# Substitutions in a minibinder designed against MocE

The target was the bacterial protein MocE.

Target sequence: MSSNWVEVCAAEEIDEEDVVRFDHEGRTFAVYRSPDDEYFATDGLCTHEQIHLADGLVMGDIIECPKHNGRFNYKTGQARGAPVCVNLRTYPVKVEAGSVFIGLS

Starting minibinder: QNRNFPISEAILEAESPEEFMRAALRQGRYMLEQRASFAEIVAFFKALKKISPELRLSIRDLAEAMVAGSLELLEQAEERVLEELARRQ

Modelled complex:
């Protein structure tokens, strides 16, 4: 089954250990560049409030939502908080010819 | 964007990792005392990483303490960071 690859931005437009917002056809995403120059993507909105994760703080493998009680591993989507653990949806990412693409079904 | 906490001259003119981190920690403390917002802390963290990317782990320790909002945690982070940098000398 083929993925629908959508161009996000030039890879260099995302700083190391940082995140950007990407909106596509009424959906919103967060696209991350790890400290090791790997790229990842999740849903853009935090699962416990309608706050965008691109306004959050990337520290290593963690994205911290602007509301301090929301921490997720952006590589896996796993919520790091208790008592509610609602994970983020993740999406495949690739880098081709200097651009970042997100795989949408 | 209005920056309420521009990067201090001491940070920009620092000539060693220790000097840089002492200046960054001083500004971090001031920002907590002034109740800097989450967005202001994020902007500060990103700016520090652009200036001295080789100090990323020490800068992350500072950022974690600032996000936690605790001067006590900031003092603990300061001790760890400065001790580690002194060992590199």
């Amino acid at each position: 089954m083929s993925s629908n690859w959508v161009e996000v931005c030039a890879a260099e437009e995302i700083d190391e250990e940082d995140v950007v917002r990407f909106d596509h056809e009424g959906r919103t995403f967060a696209v991350y560049r790890s400290p090791d120059d790997e790229y990842f993507a999740t849903d853009g909105l935090c699962t416990h409030e309608q706050i965008h994760l691109a306004d959050g703080l990337v520290m290593g493998d963690i994205i911290e939502c602007p509301k301090h009680n929301g921490r997720f591993n952006y590589k896996t989507g796993q919520a790091r908080g208790a008592p509610v653990c609602v994970n983020l949806r993740t999406y495949p990412v690739k880098v081709e010819a200097g651009s970042v693409f997100i795989g949408l079904s | 964007q209005n920056r309420n906490f521009p990067i201090s001259e001491a940070i920009l003119e620092a000539e060693s990792p220790e000097e840089f981190m002492r200046a960054a920690l001083r500004q971090g403390r001031y920002m907590l005392e002034q109740r800097a917002s989450f967005a202001e802390i994020v902007a500060f963290f990103k700016a520090l990483k652009k200036i001295s990317p080789e100090l990323r782990l020490s800068i992350r320790d500072l950022a974690e303490a600032m996000v936690a909002g605790s001067l006590e945690l900031l003092e603990q982070a300061e001790e760890r960071v400065l001790e580690e940098l002194a060992r590199r000398q």

All structures and effects on binding described here were predicted computationally, and none was measured.

## 1. Lys49→Met and Arg60→Met

Binder Lys49 (helix 3) and Arg60 (helix 4) both formed salt bridges with target Glu17. Lys49 also hydrogen-bonded to that residue's backbone, and Arg60 lay against target Met59. The mutant scored far below the starting design and could not be placed reliably on the target. Removing both positive partners of Glu17 was a likely cause, though the two effects could not be separated.

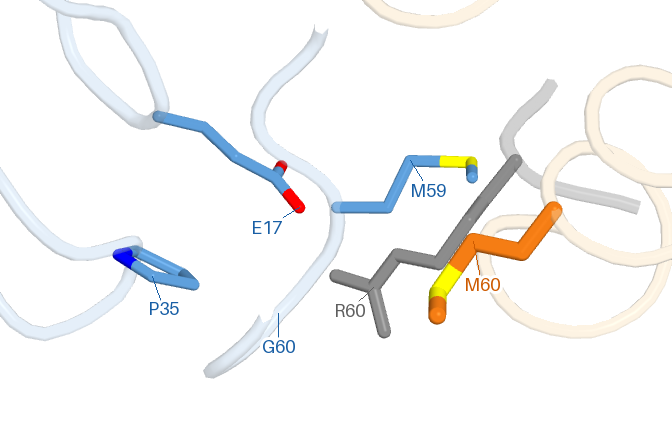
Arg60→Met near target Glu17, Met59 and Gly60, with the old side chain gray, the new one orange and target residues blue. Each close-up shows one of several predicted models, with close polar atoms joined by dashes; the text counts only contacts that most of the models share.

## 2. Val81→Phe

Val81, in binder helix 5, had no consistent contact with MocE. The mutant scored about level with the starting design, which was retained. Phenylalanine also stayed clear of the target, and a new salt bridge between binder Glu64 and target Arg71 brought no evident benefit.

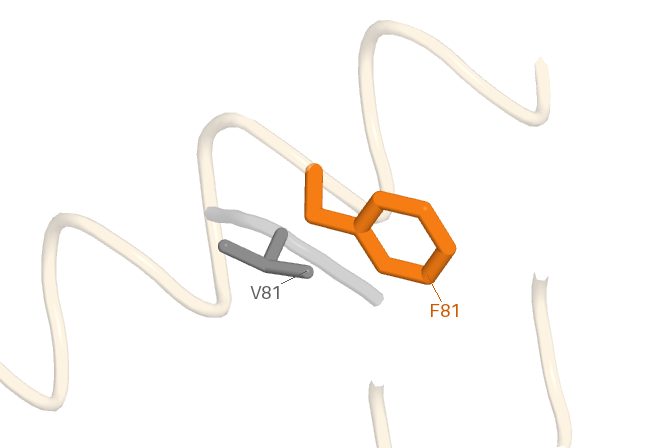
Val81→Phe, with no target residue close enough to draw.

## 3. Phe38→Lys

Phe38, in binder helix 3, rested on target Gly56, Leu57 and Pro66. Lysine here scored below the starting design. It formed a salt bridge with target Glu64 and hydrogen bonds to the backbone of target Cys65 and His68, but left Gly56 and Leu57, while binder Lys49 lost its salt bridge. The polar gains apparently did not repay the loss of the ring's nonpolar packing.

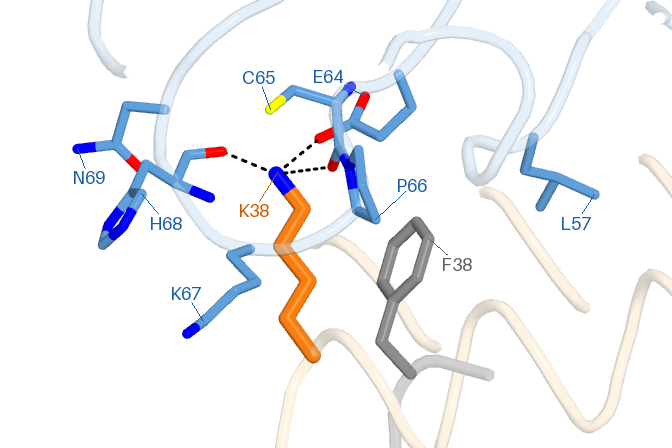
Phe38→Lys beside target Leu57, Glu64, Cys65, Pro66 and His68.

## 4. Phe45→Arg

Binder Phe45, in helix 3, packed against Leu57 on a target strand. The score fell far below that of the starting design. Arginine kept the Leu57 contact and reached target Glu17 and the Val58 backbone, but binder Lys49 lost its salt bridge to Glu17. The new charge may have competed with Lys49 while suiting the nonpolar leucine poorly.

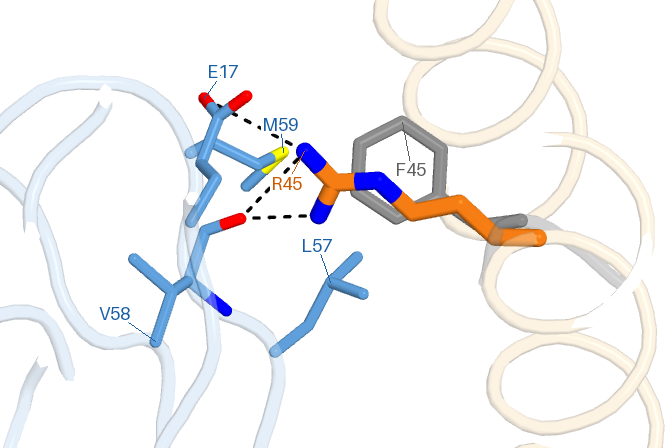
Phe45→Arg near target Glu17, Leu57 and Val58.

## 5. Gly28→Ala and Lys49→Arg

Gly28, in binder helix 2, lay away from the interface, whereas Lys49 engaged the side chain and backbone of target Glu17. This mutant scored above the starting design and became the current lead. Arg49 kept both interactions, packed against Glu17 and added a hydrogen bond to the target's Val58 backbone. Its branched guanidinium group probably helped by linking the two sites. Ala28 made no contact but may have stabilized its helix, so credit could not be assigned to either alone.

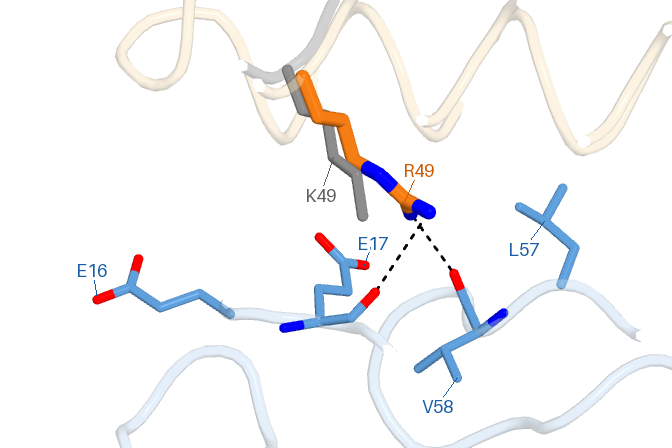
Lys49→Arg near target Glu16, Glu17, Leu57 and Val58.

## 6. Phe38→Asp

In the current lead, binder Phe38 covered target Gly56, Glu64 and Pro66. With aspartate, the design scored far below the lead. Only the Pro66 contact survived, and binder Lys46 lost its packing on target Asp18. As with lysine, a charged group seemed a poor replacement for the ring, and this one was also short and negative near target Glu64.

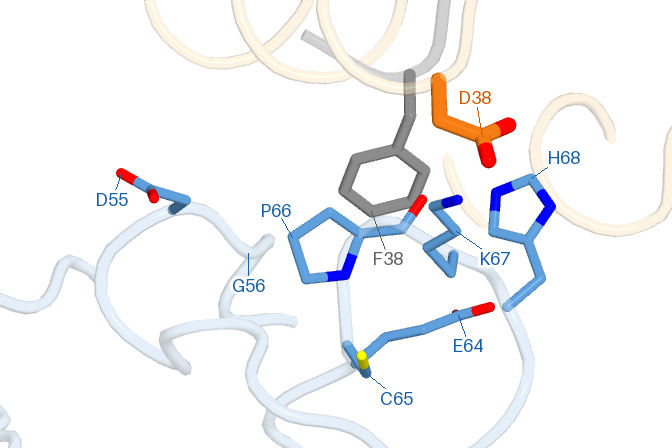
Phe38→Asp beside target Gly56, Glu64 and Pro66.

## 7. Arg60→Leu and Glu64→Lys

Both binder residues, in helix 4, lay against target Met59, and Arg60 also touched target Gly60. The pair scored far below the current lead. Neither replacement made more than a glancing contact, and binder Arg56 came away from target Glu17. Helix 4 seemed to have loosened from the target, with each substitution's share unknown.

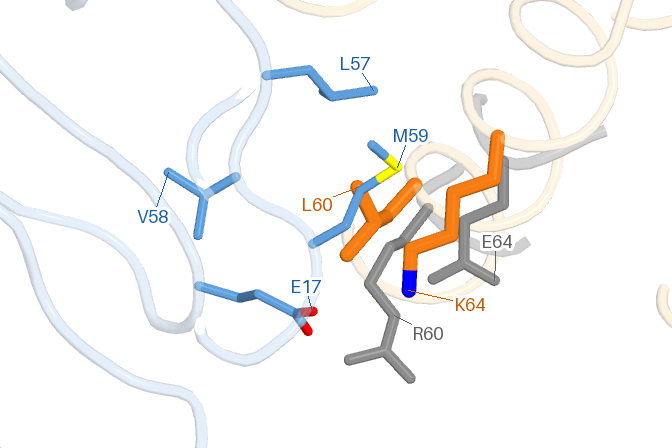
Arg60→Leu and Glu64→Lys near target Glu17 and Met59, with the old binder laid onto the new pose.

## 8. Ile41→Leu and Arg49→Lys

Binder Ile41 had no steady target contact, while Arg49 linked target Glu17 and Val58. The resulting score was below the current lead's. Lysine retained the salt bridge and backbone hydrogen bond with Glu17 but lost its packing there and the bond to Val58. This suggested an advantage for arginine, although Leu41, also off the interface, could have contributed.

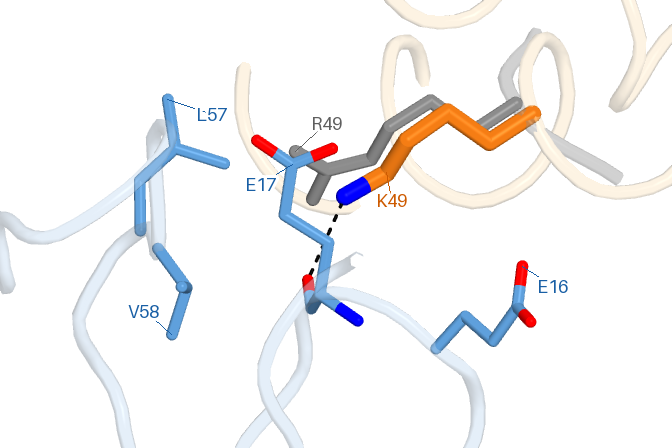
Arg49→Lys near target Glu17, Leu57 and Val58.

## 9. Phe38→Lys, Arg49→Glu and Arg56→Glu

Binder Phe38 covered the patch around target Pro66, Arg49 held target Glu17 and Val58, and Arg56 touched target Glu17 and Pro35. The triple mutant scored far below the current lead. No dependable binding arrangement emerged. Two new carboxylates facing an acidic surface would be expected to repel it, probably compounding the loss of the ring.

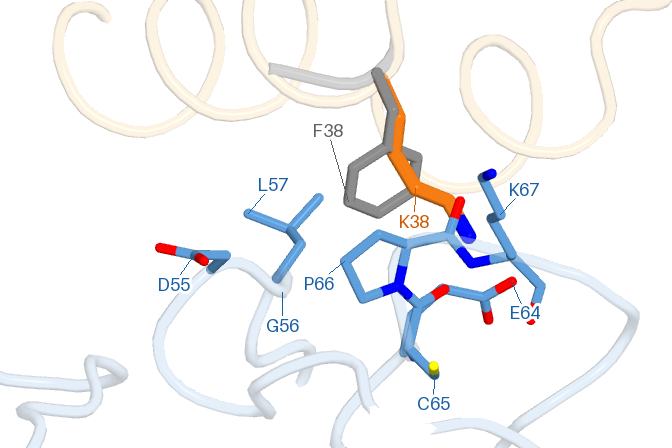
Phe38→Lys overlaid on the earlier design's pose, near target Gly56, Glu64 and Pro66.

## 10. Glu64→Gln

Binder Glu64 packed against target Met59. The mutant's score was essentially that of the current lead, which remained in place. Glutamine made the same contact, suggesting that the negative charge was dispensable.

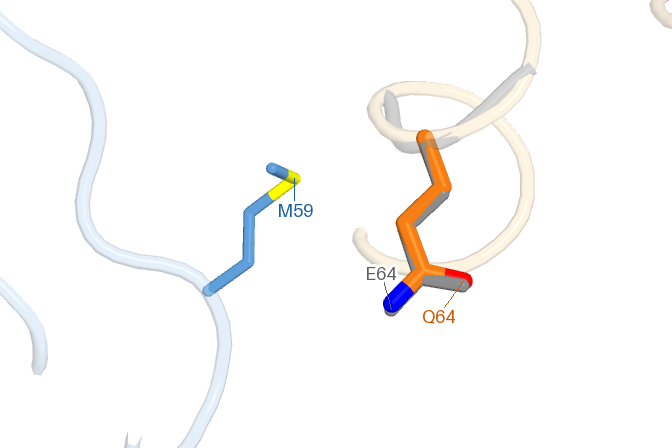
Binder Glu64→Gln beside target Met59.

## 11. Arg60→Ser

Binder Arg60 extended across target Met59 and Gly60. Serine put the score far below the current lead's. It only grazed target Glu17 and Met59, and was probably too short to cover this surface, besides lacking a positive charge.

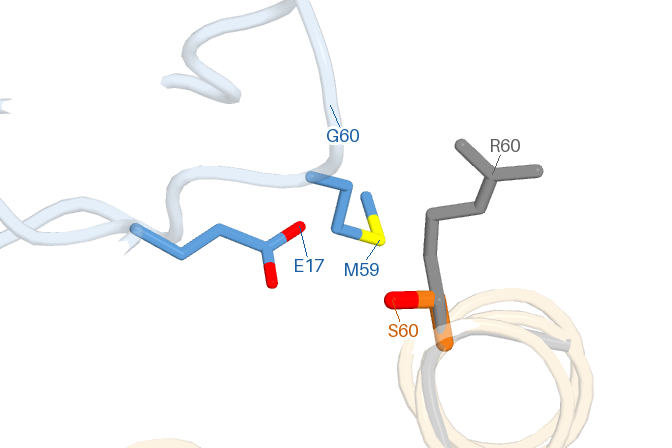
Arg60→Ser near target Glu17, Met59 and Gly60.

## 12. Glu40→Asp, Lys46→Arg and Val81→Ile

Of these binder residues, only Lys46 in helix 3 consistently touched MocE, through packing and a salt bridge with Asp18. The combination scored above the current lead and replaced it. Arg46 kept those contacts and added a hydrogen bond to the backbone of target Ala54, while binder Phe38 regained contact with target Leu57. Asp40 and Ile81 stayed off the interface, making arginine's extra bond a plausible but unisolated explanation.

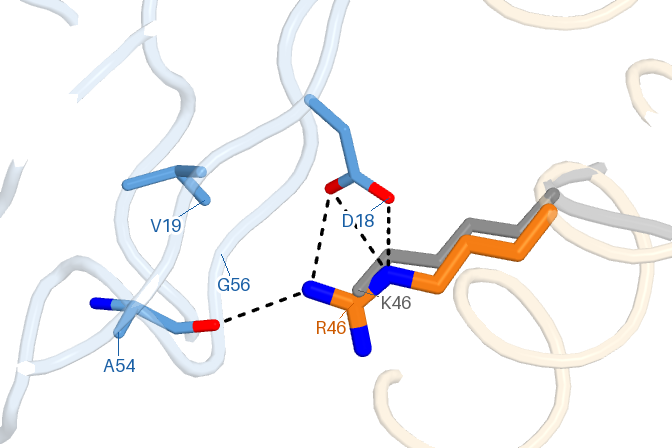
Lys46→Arg near target Asp18, Val19 and Ala54.

## 13. Phe45→Ile

Binder Phe45 still rested on target Leu57. Isoleucine scored above the current lead, and the mutant was carried forward. It packed on the same leucine, while binder Phe38 lost contact with Leu57 and binder Val67 with target Met59. The contacts did not explain the gain, though a compact, branched side chain may have fitted more closely.

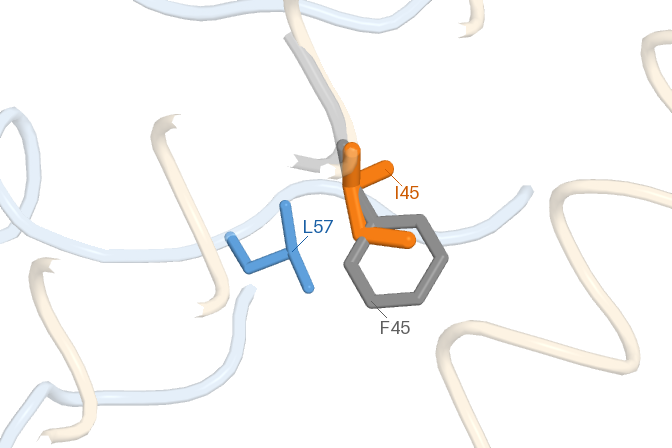
Phe45→Ile against target Leu57.

## 14. Leu25→Phe, Ala28→Gly and Arg49→Lys

Binder Leu25 and Ala28 sat in helix 2, clear of the target, and Arg49 bridged target Glu17 and Val58. Together the substitutions scored below the current lead. Lysine again lacked the Val58 hydrogen bond and the packing on Glu17, and binder Arg56 lost its packing and backbone bond with target Glu16. This agreed with mutant 8, but effects from helix 2 could not be excluded.

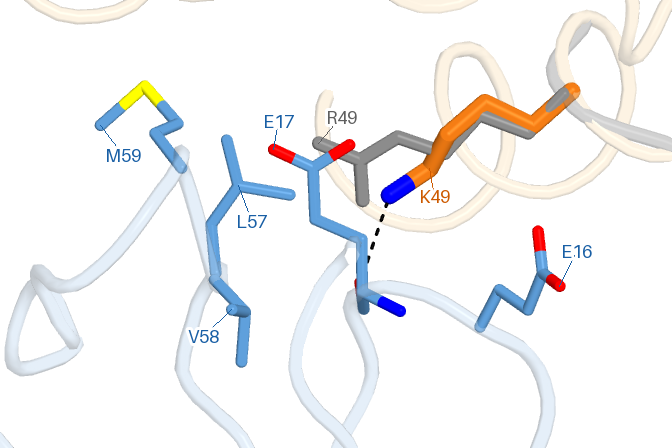
Arg49→Lys near target Glu16, Glu17 and Val58.

## 15. Arg49→Gln

Here binder Arg49, the partner of target Glu17 and Val58, was replaced alone. The mutant scored far below the current lead. Glutamine merely brushed Glu17, with no salt bridge or backbone hydrogen bond. The position appeared to need both length and positive charge.

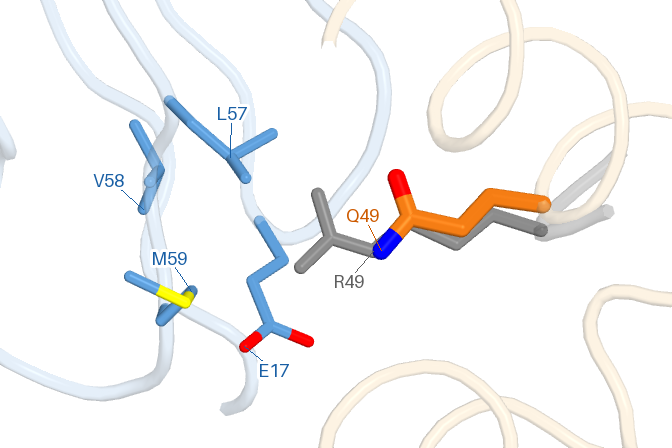
Arg49→Gln near target Glu17, Val58 and Met59.

## 16. Ile45→Leu and Val67→Ile

Binder Ile45 contacted target Leu57, and Val67 in helix 4 contacted target Glu64. The score ended far below that of the current lead. Leu45 still met Leu57, and Ile67 added contacts with target Leu57 and His68, but binder Arg56 lost its salt bridge to target Glu17 and its packing and backbone bond with Glu16. Altered packing from either substitution may have shifted helix 4 away from these acidic residues.

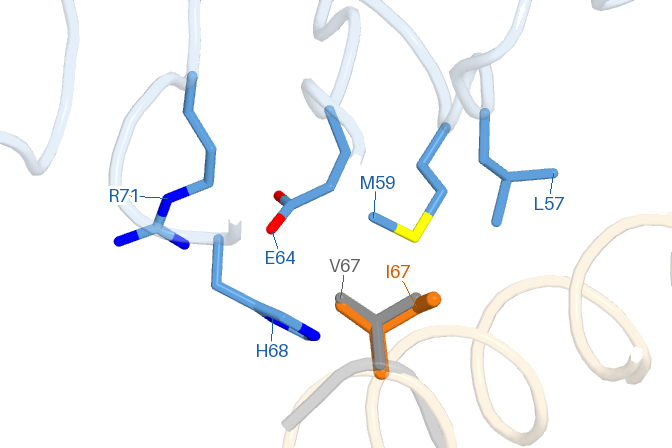
Val67→Ile near target Leu57, Glu64 and His68.

## 17. Arg60→Glu

In the current lead, binder Arg60 formed a salt bridge with target Glu17 and lay across Met59 and Gly60. The charge reversal scored below the lead. Glutamate sat close to the like-charged Glu17, and binder Arg56 lost its hold on target Glu16. It did keep the Met59 packing, which might explain why the penalty was smaller than serine's against an earlier lead.

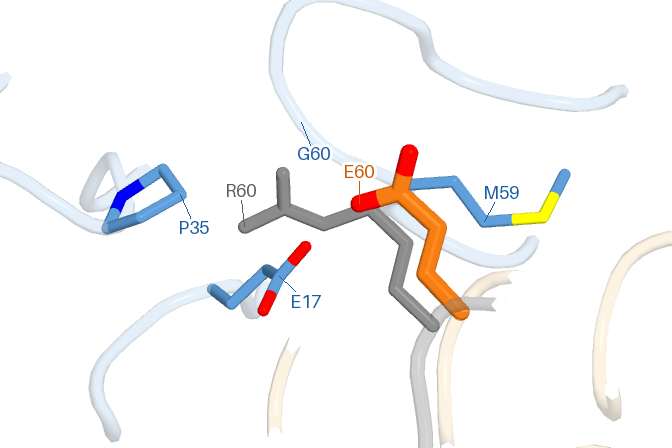
Arg60→Glu near target Glu17, Met59 and Gly60.

## What the predictions favored

Mutant 13 was the best design, with a confidently predicted interface and a score far above the starting design's. It carried Gly28→Ala, Glu40→Asp, Phe45→Ile, Lys46→Arg, Lys49→Arg and Val81→Ile.

Final sequence: QNRNFPISEAILEAESPEEFMRAALRQARYMLEQRASFADIVAFIRALRKISPELRLSIRDLAEAMVAGSLELLEQAEERILEELARRQ

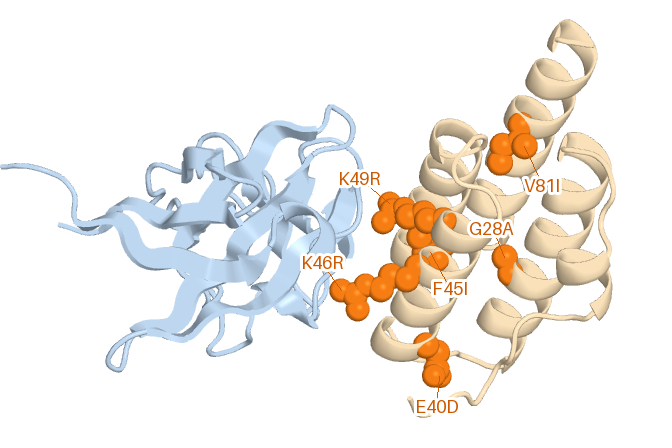
The final complex, with the target pale blue, the binder pale orange and side chains that differ from the start as orange spheres.

The predictions favored long, positive side chains on binder helices 3 and 4, facing the target's acidic stretch from Asp15 to Asp18. Binder Arg49 and Arg60 had the clearest support, both pairing with target Glu17 while also engaging Val58 and Met59, respectively. Binder Arg46 paired with target Asp18, Lys50 with Asp15, and Arg56 with Glu16 and Glu17, although none was tested alone. At positions 46 and 49, arginine reached backbone groups that lysine usually missed.

Beside this charged region, the favored side chains were nonpolar: binder Phe38 over target Gly56 and Pro66, and Ile45, alongside the untested Val42, against target Leu57. Binder position 64 accepted glutamate or glutamine against target Met59.

The predictions disfavored charges at binder positions 38 and 45, shorter neutral residues at 49 and 60, and acidic residues facing target Glu17. Added contacts did not ensure a higher score, particularly when existing salt bridges to Glu17 were lost.